# A nanobody against Xenopus ubiquitin carboxyl-terminal hydrolase 42-like

The target is ubiquitin carboxyl-terminal hydrolase 42-like from Xenopus laevis.

Target sequence: MFFCLAVTCLNCTEASDTYDQFMDIQLDIRMSNSINQALCQYVQPEQLGECSYRCSKCHQMVTALKTVTVHQPSNVLTLCLNRFDIFSNRKIKKSVAYPECLDLRCYTSEPNGTPILYNLYAVLVHAGTTCNSGHYFCYVKGPNGNWYKMNDNSVTSVDIKIVLKQEAYLLFYIRYVLFTLSFL

Starting nanobody, numbered sequentially along the chain: QVQLVESGGGSVQPGESLRLSCQASGRNIVFFSMAWYRQAPGKQRELVARISSNGITEYGDSAWGRFTISRDNTRNTVYLQMTSLNVEDTAVYYCNGILGHKGLYPGGNDYWGRGTQVTVSS

Structure prediction before any mutation:
């Protein structure tokens, strides 16, 4: 998945864009109650420090904004809910809502285009109080559309309402391919 | 291509101070979370200090109160000011950069310097 990393000069309004590949989206959940809110926060412009950026058009040190947006979406979208503090070994146990169907369009570098639709197909849950201890289990959508809880050797059928209420650590989405049929 | 080059290492006596520098090239560090790690002989590499792309700092227990991480985006450089050094601070110190909007941990592209030796001996 490619991202657009942009710096916008606040003196001349010129943008400097670079494109980098990332495997997933790391979401800060401290101020958000849903992945939609967390994605909105992810793409919000942030001001760099005063006169901390050299603008190639102005040829001087300026104040600038930085932004990160999805540029080239992939078929698989992985969202990581950032629950662990690397120094304190503490876990954020906050509940964060996530939908079965996600439209990624408004979090991209072209926010006014057609919808980019994804379906949830897996949820990874960490059970425990610290990042170095606990247990992982997952929920997976089978080819029949039914959901299953996979916990070590145990596989049990579950209702999607249970899947959507988990304290998720990783969310796995797959893109709809309905547009491939539209040109026939 | 991103390169990180550490400097400012050397030999000092207990109680003395050193300032390490990490010069980045190839990319502007404004999108990077920057960190200092260290590795003593026979030990695992440990995180010493981290500074996010917007300047938020975090310290490991061994560094708290003695070391200060800072960044100068205008010089594309990250610093580690070390004070009150002791023998247990003897290690190779590595600069690390992670490319990402929030400077949050893993899943981003990371880069490492070659390291600079710090030796504290009486």
């Amino acid at each position: 998945m490619f991202f657009c990393l942009a710096v916008t000069c606040l003196n001349c309004t010129e943008a400097s864009d670079t494109y980098d590949q990332f495997m997933d989206i790391q979401l800060d959940i401290r101020m958000s109650n849903s992945i939609n809110q967390a994605l909105c926060q992810y793409v919000q412009p942030e001001q760099l420090g005063e006169c901390s950026y050299r603008c190639s058009k102005c040829h001087q040190m300026v104040t600038a904004l930085k932004t990160v947006t999805v540029h080239q979406p992939s078929n698989v979208l992985t969202l990581c809910l950032n629950r662990f503090d690397i120094f304190s070994n503490r876990k954020i146990k906050k509940s964060v809502a996530y939908p079965e169907c996600l439209d990624l369009r408004c979090y991209t570098s072209e926010p006014n285009g057609t919808p980019i639709l994804y379906n949830l197909y897996a949820v990874l849950v960490h059970a425990g109080t610290t990042c170095n201890s606990g247990h992982y289990f997952c929920y997976v959508k089978g080819p029949n559309g039914n959901w299953y809880k996979m916990n070590d050797n145990s596989v049990t059928s579950v209702d999607i309402k249970i899947v959507l209420k988990q304290e998720a650590y990783l969310l796995f989405y797959i893109r709809y391919v309905l547009f491939t049929l539209s040109f026939l | 291509q991103v390169q990180l080059v550490e400097s400012g290492g050397g030999s000092v006596q207990p109680g003395e101070s050193l300032r390490l520098s990490c010069q980045a090239s190839g990319r502007n560090i404004v999108f990077f979370s920057m960190a200092w790690y260290r590795q003593a002989p026979g030990k695992q590499r440990e995180l010493v200090a981290r500074i996010s792309s917007n300047g938020i700092t975090e310290y490991g227990d061994s560094a708290w109160g003695r070391f200060t991480i800072s960044r100068d985006n205008t010089r594309n450089t990250v610093y580690l000011q070390m004070t009150s050094l002791n023998v247990e601070d003897t290690a190779v110190y590595y600069c690390n950069g992670i490319l990402g909007h929030k400077g949050l941990y893993p899943g981003g592209n990371d880069y490492w310097g070659r390291g600079t030796q710090v030796t504290v001996s009486s």

All structures and binding outcomes here are computed, and none has been measured.

## The CDR1 and CDR2 contacts and their CDR3 neighbours

Applied to the starting nanobody, R27H and L99M are predicted to be neutral for binding. In CDR1, Arg27 forms a salt bridge with target Asp20 and a hydrogen bond to target Thr18; histidine instead hydrogen-bonds to the aspartate and rests against the threonine. In CDR3, Met99 covers target Leu5, Asp20 and Phe22 just as leucine does. The start remains the working design.

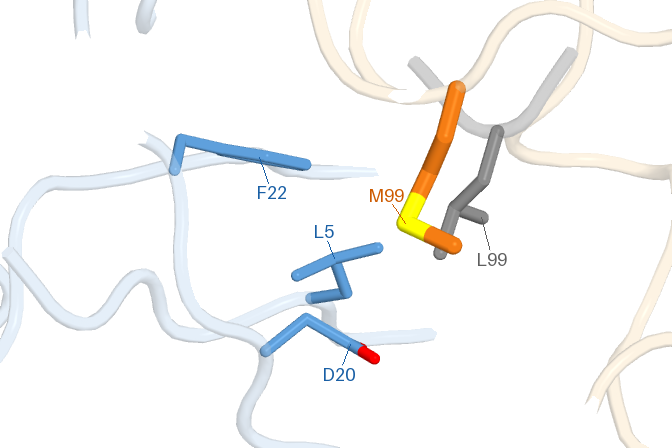
L99M beside target Leu5, Asp20 and Phe22, with the old side chain gray, the new one orange and target residues blue. Throughout, dashed lines are the polar contacts of just the one model drawn; a bond that most other predictions lack is treated as absent in the text.

With S53T and G108Y, the nanobody is predicted to bind more loosely. Its Thr53 keeps the hydrogen bond to target Lys66, while its Tyr108 only grazes target Met23, Asp24 and Gln26. CDR2 loses the Asn54 bond to target Glu46 and the Arg50 contact with target Phe87, so the added bulk may unsettle that loop. Both swaps are dropped.

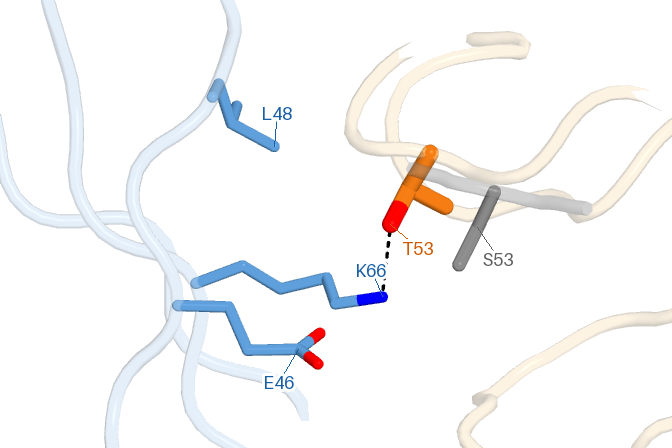
S53T with target Glu46, Leu48 and Lys66.

The computed verdict on V30Y with N109L is neutral. In CDR1, Tyr30 keeps valine's contact with target Leu48 and adds target Tyr53, but gives up a backbone hydrogen bond to target Lys66. In CDR3, Leu109 cannot make asparagine's bond to the target Gln21 backbone. New packing may offset the lost bonds, and the working design stands.

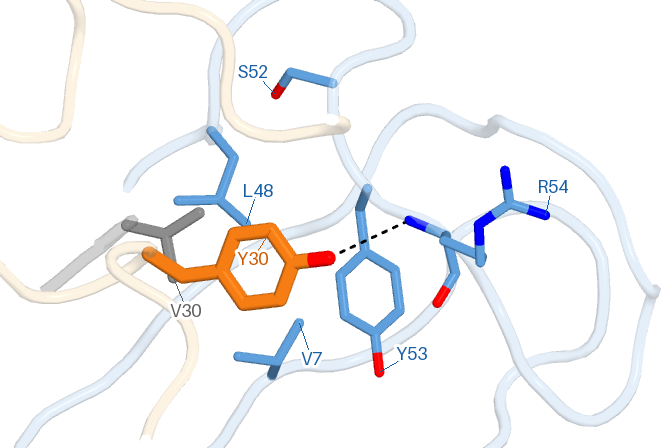
V30Y among target Val7, Leu48, Ser52, Tyr53 and Arg54.

Y59F and K102L together are expected to leave binding about the same. Either ring at binder position 59 only brushes target Phe87. In CDR3, Lys102 skims target Gln41, Tyr42 and Glu46, whereas leucine settles against target Asp28, and the loop loses its Pro106 backbone bond to target Gln26. Neither swap is kept.

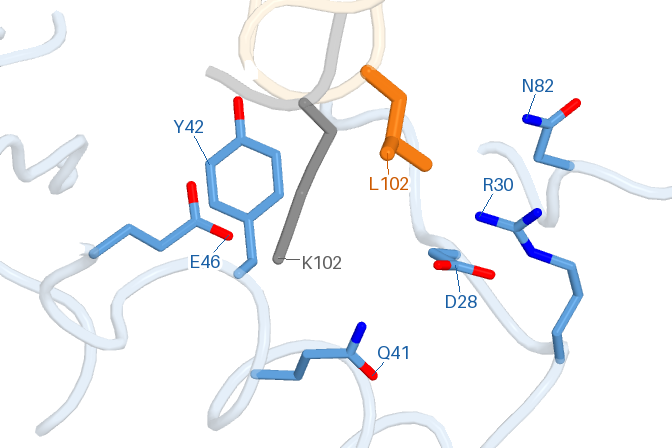
K102L with target Asp28, Gln41, Tyr42 and Glu46.

A variant carrying G55D and D110E is predicted to bind much like the working design. Neither binder position holds a lasting contact with the target before or after, which probably explains the indifference. Nothing is carried forward.

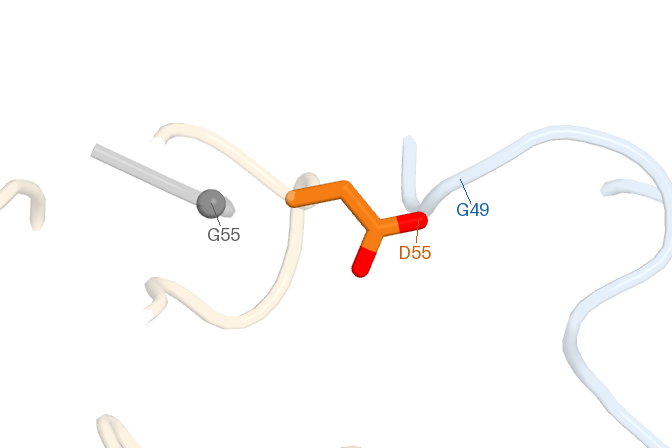
G55D shown with target Gly49.

For R27T with P106S, the prediction is neutral. Binder Thr27 loses both of arginine's links, to target Thr18 and Asp20. In CDR3, Ser106 lies against target Leu27, Asp28 and Tyr42, and the backbone bond to target Gln26 passes to binder Gly107. Either the salt bridge is dispensable here or CDR3 compensates. The working design is unchanged.

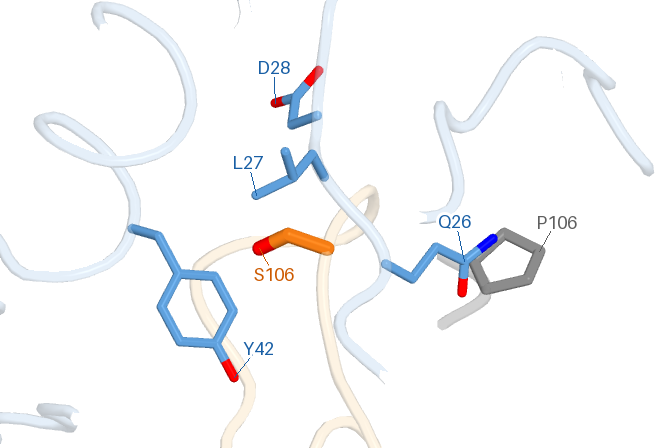
P106S, with the old binder laid onto the new pose, beside target Gln26, Leu27, Asp28 and Tyr42.

Introducing V30E and G107P is predicted to harm binding. The pose shifts: binder Glu30 leaves target Leu48 and Lys66 for Tyr53, and binder Pro107 meets target Ile86, whereas glycine lies near target Gln26. A carboxylate may suit the greasy leucine poorly, and proline restricts the CDR3 backbone, so either could be responsible. Both are discarded.

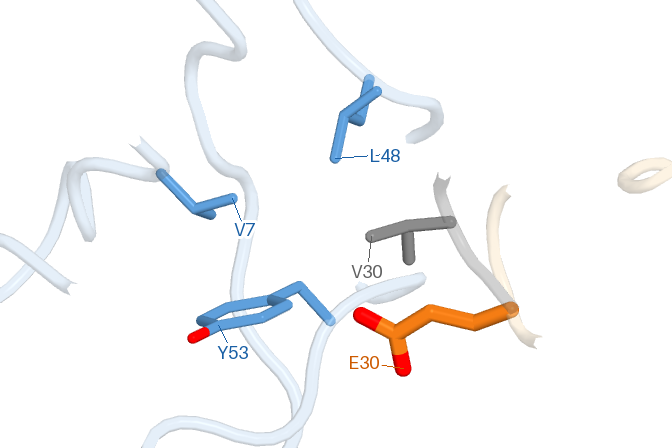
V30E with target Val7, Leu48 and Tyr53.

## CDR3 around target Phe22, and CDR2 at target Phe87

With R50H and P106I, the nanobody is predicted to bind more tightly. Its His50 lies against target Phe87, as arginine does. Its Ile106 trades proline's backbone bond to target Gln26 for packing against target Phe22 and Val68, while its Leu104 gains target Leu27 and Asn82. Burying a branched hydrophobe is a plausible cause, though the swaps are not separated. This variant becomes the working design.

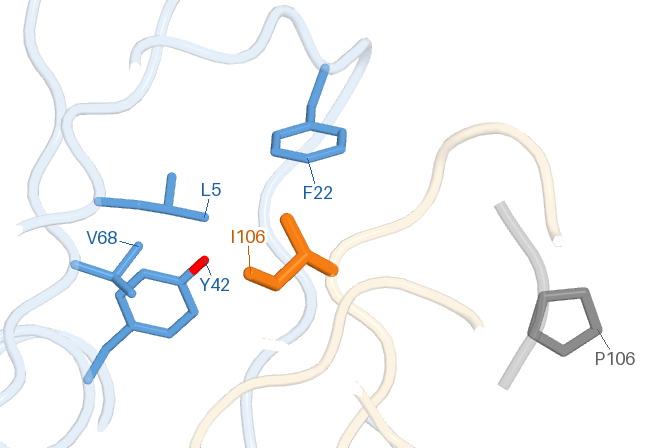
P106I, with the old binder laid onto the new pose, among target Leu5, Phe22, Tyr42 and Val68.

The modelled result for R27H with V30S is a loss. Binder His27 hardly reaches target Asp20, and the salt bridge goes. Binder Ser30 hydrogen-bonds to the target Ser52 backbone but abandons target Leu48 and Lys66. Since R27H is tolerated in an earlier pairing, suspicion leans toward losing the hydrophobe at position 30. Neither swap stays.

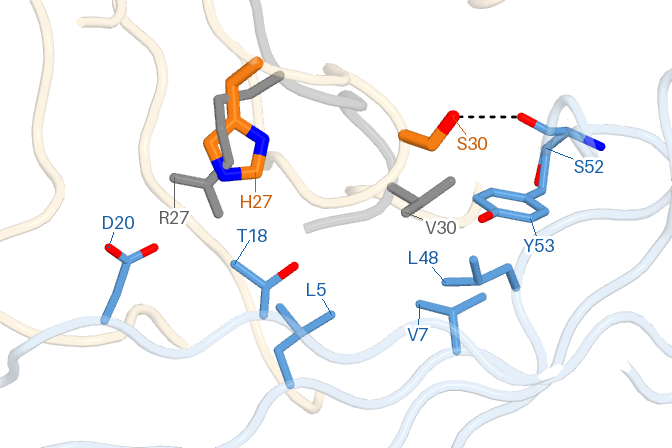
V30S and R27H with target Thr18, Asp20, Leu48, Ser52 and Tyr53.

On the working design, G107F and G108E are predicted to be detrimental. Both binder glycines lightly touch target Phe22. Their replacements offer little: Phe107 finds no stable partner, and Glu108 meets target Met23 but sits near target Asp24, where the like charges probably repel. Binder Ile106 also loses target Val68, and the variant is set aside.

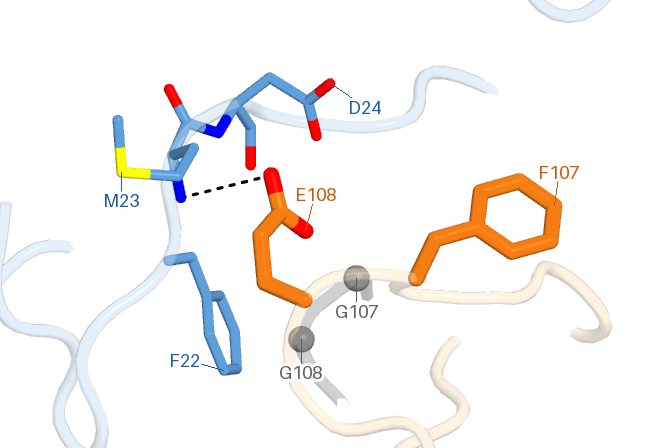
G108E and G107F with target Phe22, Met23 and Asp24.

With L104G and G108K, predicted binding roughly matches the working design. Removing the binder's Leu104 side chain forfeits target Leu27, Asp28 and Asn82, and its Lys108 merely grazes target Gln26. New contacts may compensate, as binder Leu47 and His50 reach target Ile86 and binder Ile106 reaches target Leu5. The swaps are not adopted.

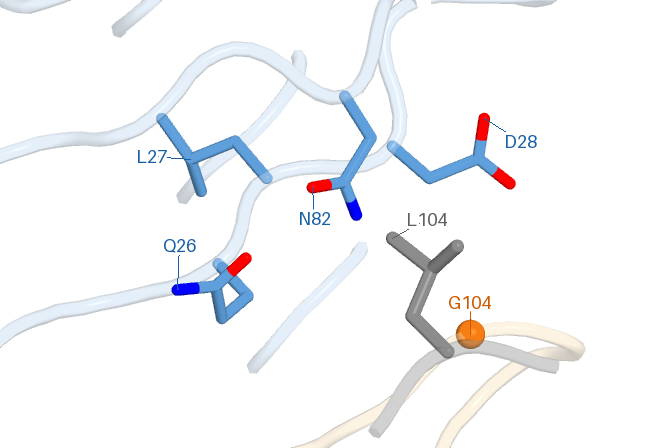
L104G beside target Gln26, Leu27, Asp28 and Asn82.

The computed verdict on E58H with G107H is a gain. Binder His58 stays against target Phe87 and removes an acid that, in the starting structure, lies near target Asp85. Binder His107 pairs backbone to backbone with target Met23 and hydrogen-bonds to target Asp24 and Gln26, none of which glycine does here. Both swaps may suit these acidic surroundings, and both enter the working design.

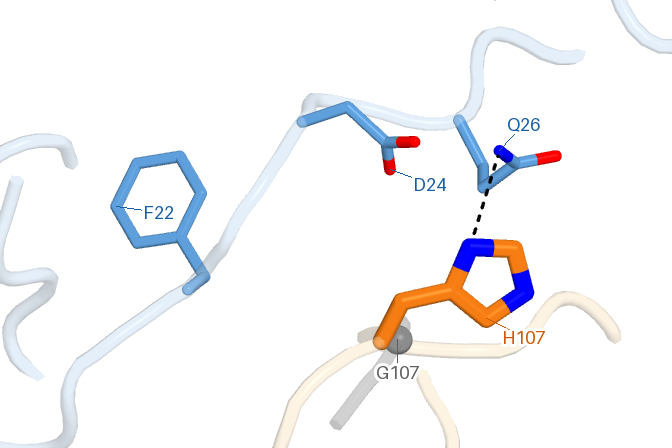
G107H with target Phe22, Asp24 and Gln26.

Applied next, R27K and H50M are predicted to weaken binding. Binder Lys27 bonds to the target Tyr19 backbone and touches target Asp20, but without arginine's salt bridge, so conserving charge does not conserve the interaction. Binder Met50 still meets target Phe87, while binder Tyr105 loses target Ile86. The cost cannot be assigned to one swap, and both are dropped.

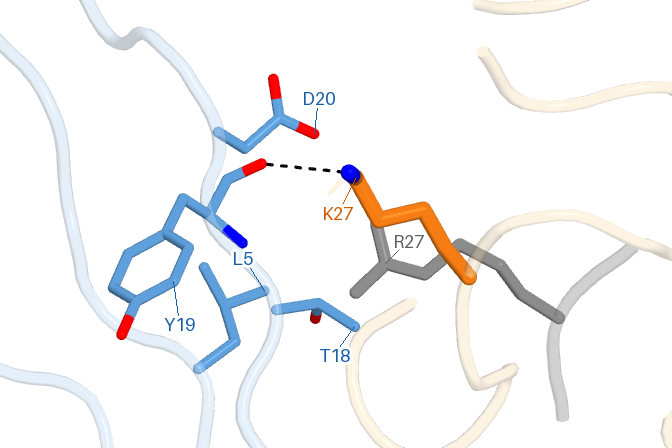
R27K with target Leu5, Thr18, Tyr19 and Asp20.

The variant with H58N and L104F is expected to bind more loosely. Binder Asn58 retains target Phe87, though with no ring to lay against it. Binder Phe104 keeps target Asp28 and Asn82 but exchanges target Gln26 and Leu27 for Arg30, and CDR1 contacts reshuffle. These trades give no clear explanation. The working design stands.

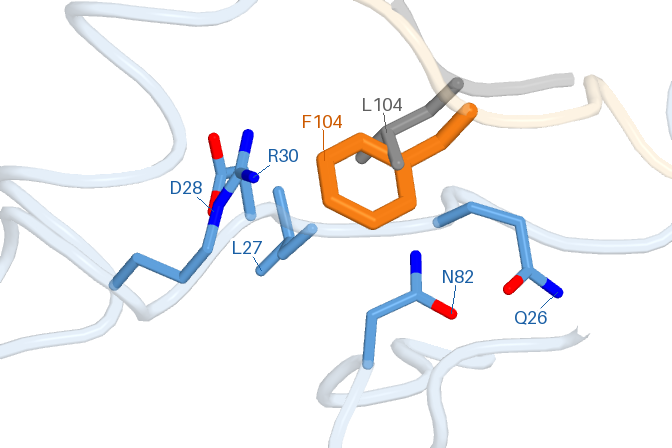
L104F among target Gln26, Leu27, Asp28, Arg30 and Asn82.

## The strands around target Leu5 and Lys66, and the CDR2 edge

For F31L with G100A, the prediction is a gain. Binder Phe31 presses against target Leu5, Val7, Leu48, Tyr53 and Lys66, whereas leucine only skims that surface. Binder Ala100 keeps the backbone bond to target Lys66. Around CDR1, Arg27 gains a hydrogen bond to target Thr18, Asn28 gains one to the target Arg54 backbone, and Val30 reaches target Tyr53. Perhaps the smaller side chain lets CDR1 settle, or alanine steadies CDR3. Both swaps join the working design.

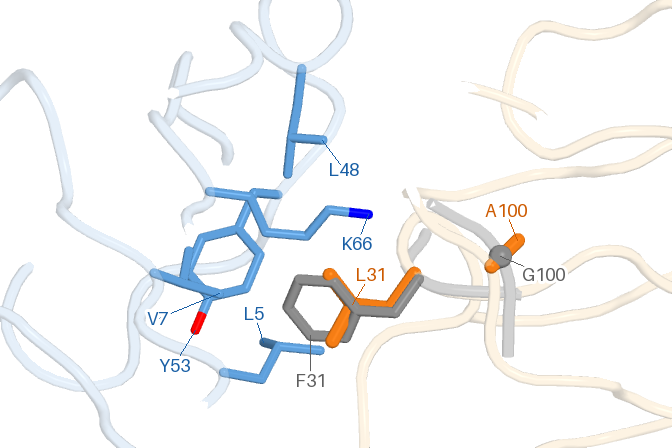
F31L and G100A with target Leu5, Val7, Leu48, Tyr53 and Lys66.

Adding S52T and D110E is predicted to be neutral. These are conservative swaps at binder positions with no persistent target contact in either form, and the other contacts hold. Neither is retained.

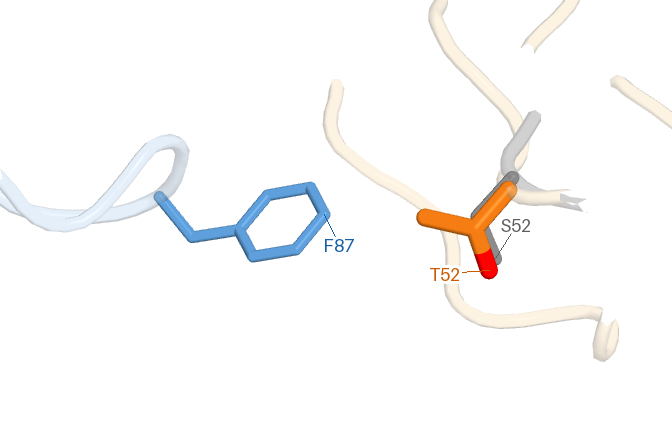
S52T shown with target Phe87.

With L99V and A100Y, the nanobody is predicted to bind more loosely. Its shorter Val99 scarcely reaches target Leu5 and Asp20, and its Tyr100 offers only the existing backbone bond to target Lys66. Hydrogen bonds from binder Lys102 to target Glu46 and binder His107 to target Asp24 disappear, suggesting that lost reach or added bulk disturbs CDR3. The variant is discarded.

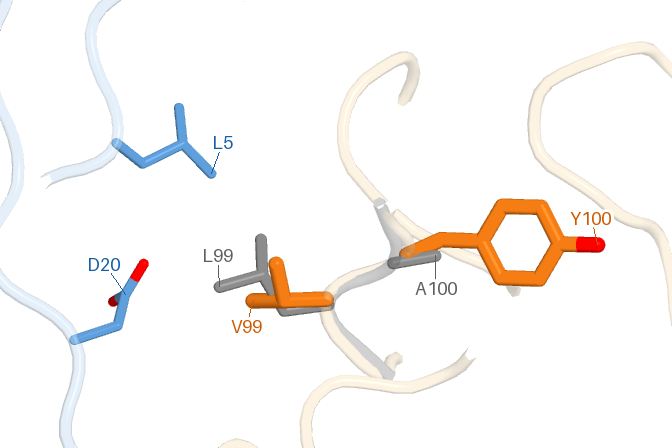
L99V and A100Y with target Leu5 and Asp20.

## The whole interface

The best design carries F31L, R50H, E58H, G100A, P106I and G107H, and is predicted to bind far better than the start, with a confidently modelled interface.

Final sequence: QVQLVESGGGSVQPGESLRLSCQASGRNIVLFSMAWYRQAPGKQRELVAHISSNGITHYGDSAWGRFTISRDNTRNTVYLQMTSLNVEDTAVYYCNGILAHKGLYIHGNDYWGRGTQVTVSS

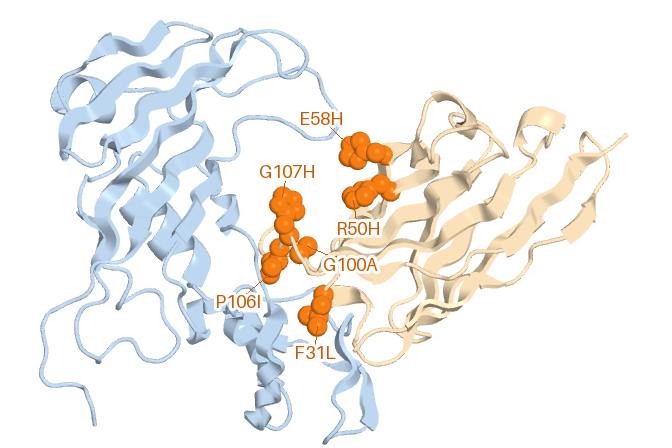
The final complex, with the target pale blue, the binder pale orange and side chains that differ from the start as orange spheres.

Because the swaps come in pairs, preferences at single positions are inferences. In CDR3, the predictions favor a hydrophobe with leucine's or methionine's reach at 99, against target Leu5 and Asp20, and a small alanine at 100, its backbone bonded to target Lys66. They favor isoleucine at 106, which ends up against target Phe3 and Val68, and histidine at 107 for target Met23, Asp24 and Gln26. Binder His101 and Lys102 add hydrogen bonds along the target stretch from Gln41 to Glu46.

In CDR1, the predictions favor arginine at 27 for target Thr18 and Asp20, a hydrophobe at 30 for target Leu48 and Tyr53, and leucine at 31 when paired with Ala100. In CDR2, they favor histidines at 50 and 58 against target Phe87.

They disfavor variants with serine or glutamate at binder position 30, proline or phenylalanine at 107, tyrosine or glutamate at 108 near target Asp24, or a shortened 99 beside a bulky 100. Swaps at positions that never engage the target bring no predicted benefit.